Q: The target is a type II toxin-antitoxin system MqsR family toxin: MGFREVKSKVLTYLTQGSYDHEVRGKIDVKNLFQCGLITDEQVIGLIKQCRGSEYEVSPHHSAPSIDVHVLKPVKNGKRWYIKFYFLEPDVVFISVHESGV

The starting antibody Fv, numbered sequentially along each chain, is: VH: QVHLVQSGSELKKPGASVKVSCKASGYNITDQEMKWVRQAPGQGLEWMGWIYPEEGETAYAQGFTGRFVFSLDTSVDTAFLEISSLKTEDTGIYYCATNSPSKHPDIRIRSGFFSVWGRGTLVTVSS VL: QSVLTQPPSASGTPGQSVNISCSGSSSELARRQVYWYQQLPGTAPKLLIYRNKYRPSGVPDRFSGSKSDTSASLAISGLRSEDEADYYCATRGSNFFISLFGGGTKLTVL

Co-folded model of the target and the binder:
């Protein structure tokens, strides 16, 4: 699955409310979305601005058969880091934060 | 199959304490959050909070901070709810709940639903 | 702190269809999943519908869920006397550590 398909799929899932978060401990300042500090509408806006050159994929550390997708869009001069994978029927977020923060 | 076995009914006087147990079977209690729900007589369901086995993190709903304590004994796959300084308004059925394990046992996902419920423990507080 | 509103009661006769509503603001429901629980008299709650519309194994297809930006609905077709129960909608908060239950709907089958 390439960048265009991944971007379209995560946007569809977000719009439908079909998303969860991976548990990384209570103090996970790297997932502002889980904490309610960024809205789903704001995450959708960030992802819509993401270009193919700002996309990576790698295996999940704990479950290597799962592809983890990383989007690094730039908005208002700030780079974001958005990390997720698909576990049907949902997308599961790991990280949503500004880079270097 | 995953299921939760809760301790039996309790009859207490105001000011006493109670400790309700919830024994997990069919999975390792360290794999998933344990969630607690109260139901007062004739009332709806109230989410009380959760305890996460790794690191022992807890969250308590507003109204359940203070006298209500969640704990775990992972050596016997058992979660506990302790209520101190019991009041008559603490009368109700206390449920534990969790989800079936993911097919990816090294991945933990916080889901917004409760797929596996204990039968409930009735706690009656009367003078 | 629950912001999900359900009618306190609903009724129908065997064979009818009934809908049980669950309302919230757009900020509470628009991009959040709704879950439904059935509680038969004297029993623990049971997950009936998850993620707006999906049925766990063993739940008959006469139970269905739907959702809009400000409401969710549980539909029960072919109503049976054993469907007499309390029904709760639920969702998560904007802070994903929080769960929210609706007030519940008592369904009577006449």

A: Every structure and effect discussed here is predicted, and none comes from measurement.

Q: The first trial is heavy R108Q. Heavy Arg108 rests against target Val23, and their backbones share a hydrogen bond. What's the binding verdict?

A: Unfavorable: predicted binding is much weaker. The variant has no reliable placement on the target. Glutamine could make the same backbone bond, so arginine's length or charge probably matters.

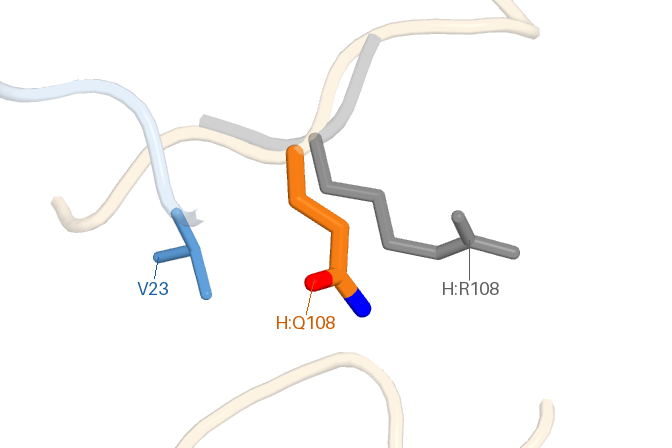
Heavy R108Q beside target Val23, with the old side chain gray, the new one orange and the target blue. Here and below, any dashes link polar atoms that lie close in one sampled model; some don't hold up in repeat predictions, and the text doesn't count them.

Q: Next come heavy E55D and R110K together. Heavy Glu55 has no stable contact, while heavy Arg110 pairs backbones with target His21, touches Val23 and hydrogen-bonds to Gln34. What do they do to binding?

A: They are predicted to weaken it greatly, leaving the binding geometry uncertain. Both preserve charge, which suggests that side-chain shape matters, but this trial cannot separate them.

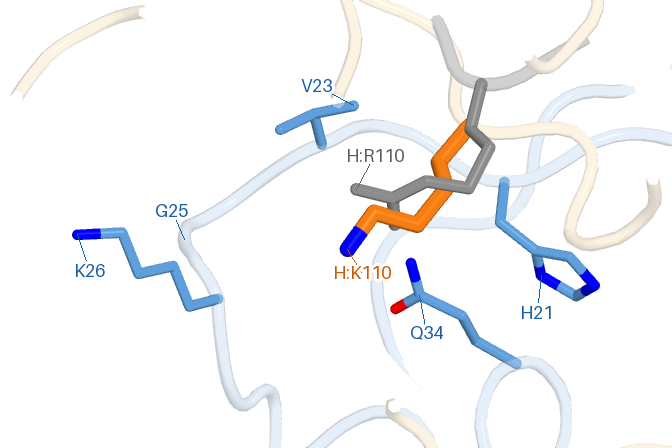
Heavy R110K with target His21, Val23 and Gln34.

Q: Light Phe96 lies against target His21 and Gln34, bonding backbone to backbone with the latter. Is light F96L expected to enhance or reduce affinity?

A: It is expected to reduce it. No dependable contacts emerge, but leucine may cover this patch less well than a flat aromatic ring.

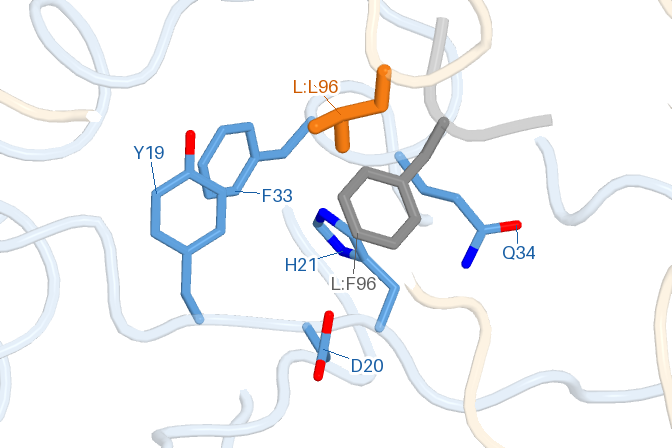
Light F96L with target Tyr19, His21 and Gln34.

Q: What happens to affinity with heavy R108N, back at the arginine touching target Val23?

A: Predicted affinity falls sharply, and the complex is poorly defined. Like glutamine, asparagine is shorter and neutral, again suggesting a need for reach or positive charge.

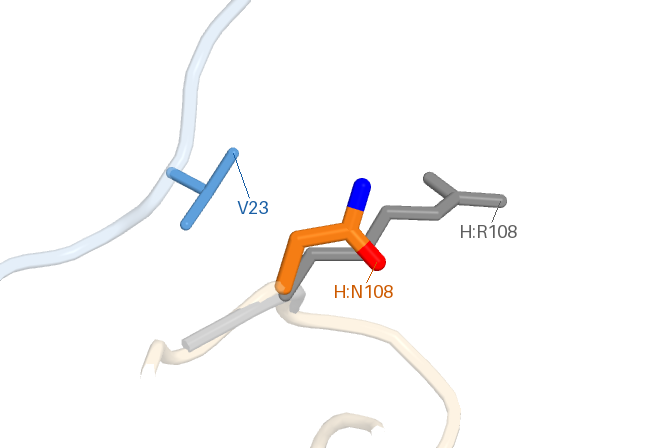
Heavy R108N beside target Val23.

Q: Heavy R110P replaces the arginine that meets target His21, Val23 and Gln34. What's the verdict?

A: Unfavorable: modelled binding is far weaker, with no trustworthy arrangement. Proline lacks a backbone amide hydrogen and constrains the loop, so it probably disrupts the pairing with target His21 besides removing arginine's side-chain contacts.

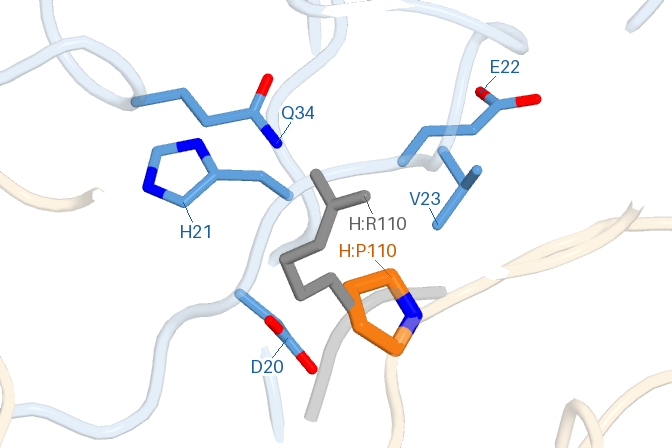
Heavy R110P with target His21, Val23 and Gln34.

Q: Light Phe97 sits against target Gln34 and Cys35. What does light F97L do to binding?

A: It weakens predicted binding severely. Where the leucine would sit is unclear, but hydrophobicity alone seems a poor replacement for the ring.

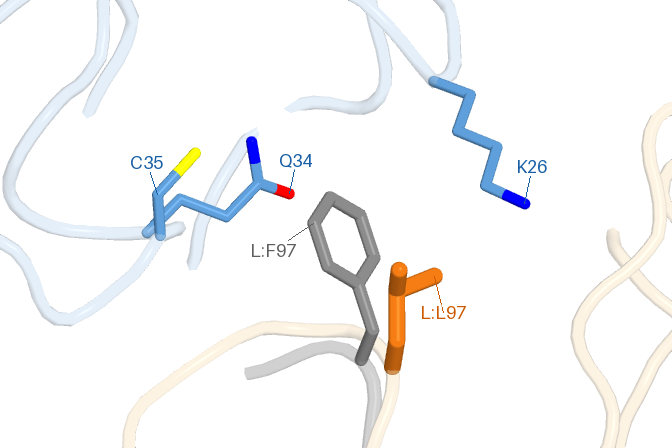
Light F97L, overlaid on the earlier design's pose, with target Lys26, Gln34 and Cys35.

Q: Should light F97T, at that same contact with target Gln34 and Cys35, enhance or reduce affinity?

A: It is expected to reduce it, so the starting design remains the current lead. Threonine also lacks the ring and yields no convincing placement. Contacts don't explain why it costs less than leucine.

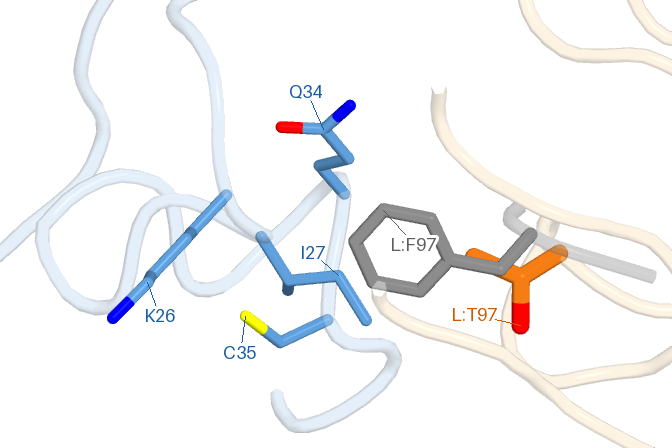
Light F97T with target Ile27, Gln34 and Cys35.

Q: Heavy Asp106, in CDR-H3, touches target Ser62. What happens to affinity with heavy D106G?

A: Computed affinity rises, and this variant becomes the current lead. Glycine only grazes target Ser62, and heavy Ile107 loses contact with target Ala63, so the contacts don't account for the gain. Glycine may relax the loop or avoid the cost of stripping water from an unpaired charge.

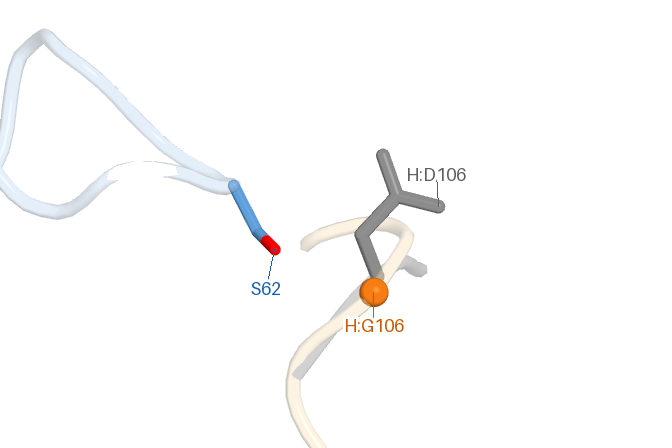
Heavy D106G beside target Ser62.

Q: With D106G carried forward, the next trial is heavy I109Y. Heavy Ile109 nestles against target Asp20 and Val92. What's the binding verdict?

A: Unfavorable: much weaker binding is predicted. The antibody cannot be placed with confidence, perhaps because tyrosine is too bulky for the space isoleucine fills against these target strands.

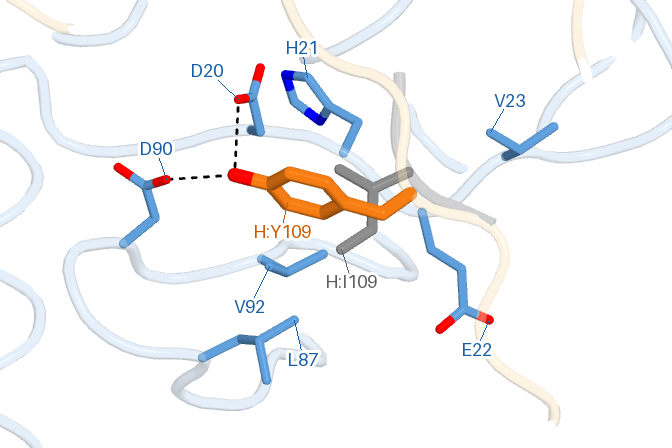
Heavy I109Y with target Asp20, Leu87 and Val92.

Q: In the current lead, heavy Glu57 touches target Ile27 and hydrogen-bonds to its backbone. Light Phe96 contacts target Tyr19, His21 and Gln34. What do heavy E57W and light F96K together do to binding?

A: They greatly weaken modelled binding. The tryptophan meets target Cys35 instead, and the lysine finds no lasting partner. Light Arg31 gains target Glu41, but heavy Arg110 leaves target Val23 and light Asn95 leaves target Cys35. Lost hydrogen bonds and lost ring packing could both contribute.

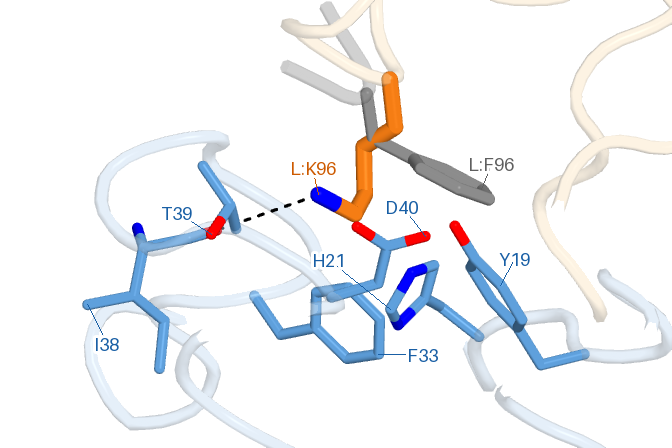
Light F96K, with the old binder overlaid on the new pose, near target Tyr19, His21 and Phe33.

Q: Heavy Tyr52, in CDR-H2, leans on target Val23. Is heavy Y52D expected to enhance or reduce affinity?

A: A reduction is expected. Aspartate only brushes target Val23 and Gly25, and a short, charged side chain probably makes a poor cover for the nonpolar valine.

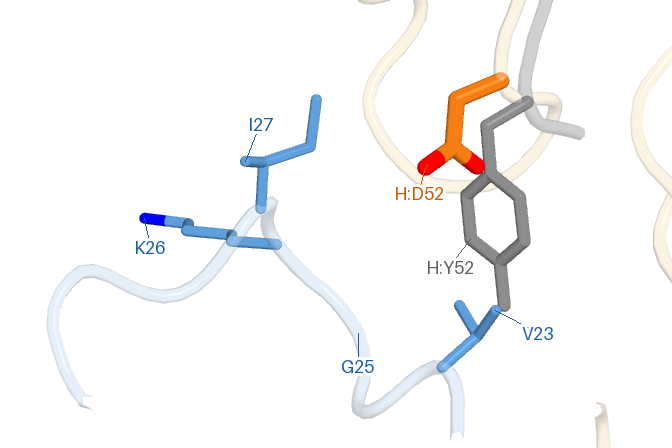
Heavy Y52D with target Val23 and Gly25.

Q: Light F96K now comes with light F97W. In the current lead, light Phe96 meets target Tyr19, His21 and Gln34, and light Phe97 meets target Ile27, Gln34 and Cys35. What happens to affinity?

A: Predicted affinity drops steeply. The lysine scarcely reaches target Cys35, while the tryptophan lies against target His21. Heavy Arg110 loses its bond to target Gln34, and light Asn95 loses target Cys35. The pair seems to upset the fit of CDR-L3, though neither substitution is isolated.

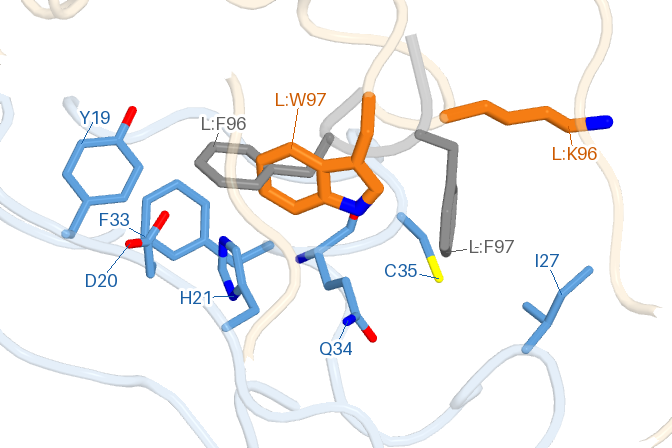
Light F96K and F97W with target His21, Gln34 and Cys35.

Q: What's the verdict on light N95D with light F97Y? Both original residues touch target Cys35, and the phenylalanine also reaches target Ile27 and Gln34.

A: Unfavorable: computed binding is far weaker. The antibody shifts, leaving the aspartate without a steady partner and the tyrosine skimming target Gly25, Lys26 and Asp28. Light Phe96 trades target His21 for Cys35, light Arg31 loses target Asp40, and light Gln33 loses its bond to target Gly17. Added charge or polarity may suit this patch poorly, but either substitution could be responsible.

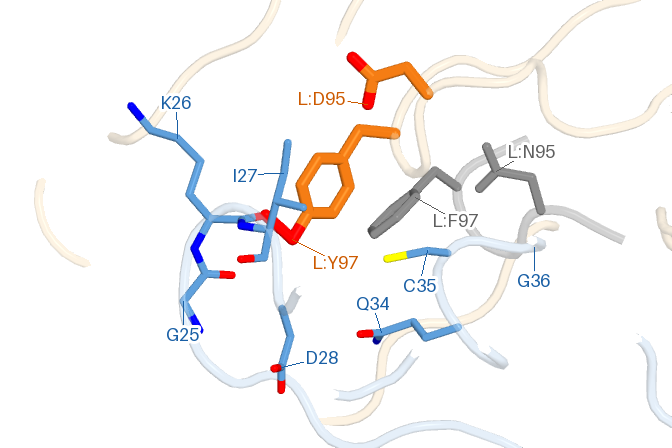
Light N95D and F97Y with target Gly25, Lys26, Asp28 and Cys35.

Q: What does heavy R110K alone do to binding, given the arginine's contacts with target His21, Val23 and Gln34?

A: It is predicted to weaken binding greatly, even without heavy E55D. No reliable geometry results. Positive charge is apparently insufficient: as with proline, losing arginine's broad, hydrogen-bonding guanidinium group may be costly.

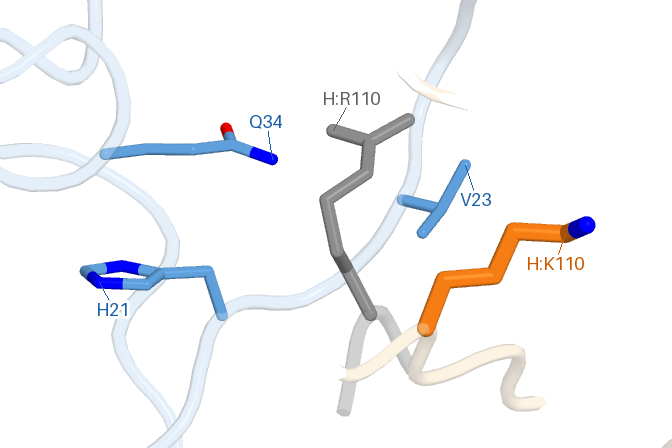
Heavy R110K with target His21, Val23 and Gln34.

Q: Heavy G56D comes with light Q33A. Heavy Gly56 has no consistent target contact, and light Gln33 hydrogen-bonds to the backbone of target Gly17. Is the pair expected to enhance or reduce affinity?

A: It is expected to enhance it, and this becomes the current lead. The aspartate has no steady partner either, and the alanine hardly reaches target Gly17. Elsewhere, light Asn52 gains a hydrogen bond to the backbone of target Gln16 and light Arg92 a salt bridge with target Asp40, while heavy Arg108 stops packing against target Val23. A smaller side chain may let the light chain settle differently, but neither substitution can be credited alone.

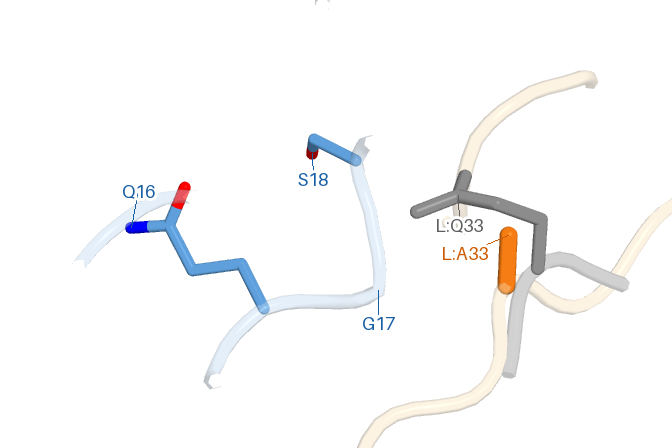
Light Q33A with target Gln16, Gly17 and Ser18.

Q: Which design is best overall?

A: The one carrying heavy G56D, heavy D106G and light Q33A. It is predicted to bind far better than the start, with moderate confidence in its interface.

Its sequence is: VH: QVHLVQSGSELKKPGASVKVSCKASGYNITDQEMKWVRQAPGQGLEWMGWIYPEEDETAYAQGFTGRFVFSLDTSVDTAFLEISSLKTEDTGIYYCATNSPSKHPGIRIRSGFFSVWGRGTLVTVSS VL: QSVLTQPPSASGTPGQSVNISCSGSSSELARRAVYWYQQLPGTAPKLLIYRNKYRPSGVPDRFSGSKSDTSASLAISGLRSEDEADYYCATRGSNFFISLFGGGTKLTVL

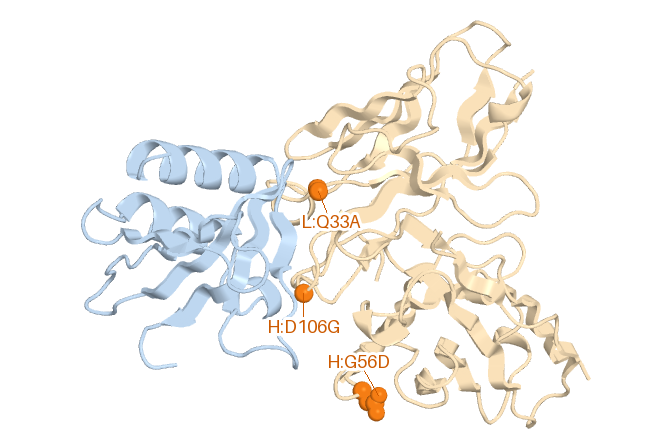
The final complex, with the target pale blue, the binder pale orange, and heavy G56D, heavy D106G and light Q33A as orange spheres.

Q: What does this target want from a binder?

A: The predictions favor a CDR-H3 that pairs backbones with target His21 and Val23 through heavy Arg110 and Arg108. Between them belongs a compact hydrophobic residue, heavy Ile109, against target Asp20 and Val92. They also favor aromatic rings: heavy Tyr52 on target Val23, and light Phe96 and Phe97 around target His21, Gln34 and Cys35.

Salt bridges join light Arg51 to target Asp20 and Asp90, and light Arg31 and Arg92 to target Asp40, though no trial varies these. Glycine is favored at heavy 106, as is alanine at light 33 when paired with aspartate at heavy 56.

The predictions argue against replacing either of those heavy arginines, even with lysine at 110, enlarging heavy Ile109 to tyrosine, or trading the aromatic rings for smaller or charged side chains.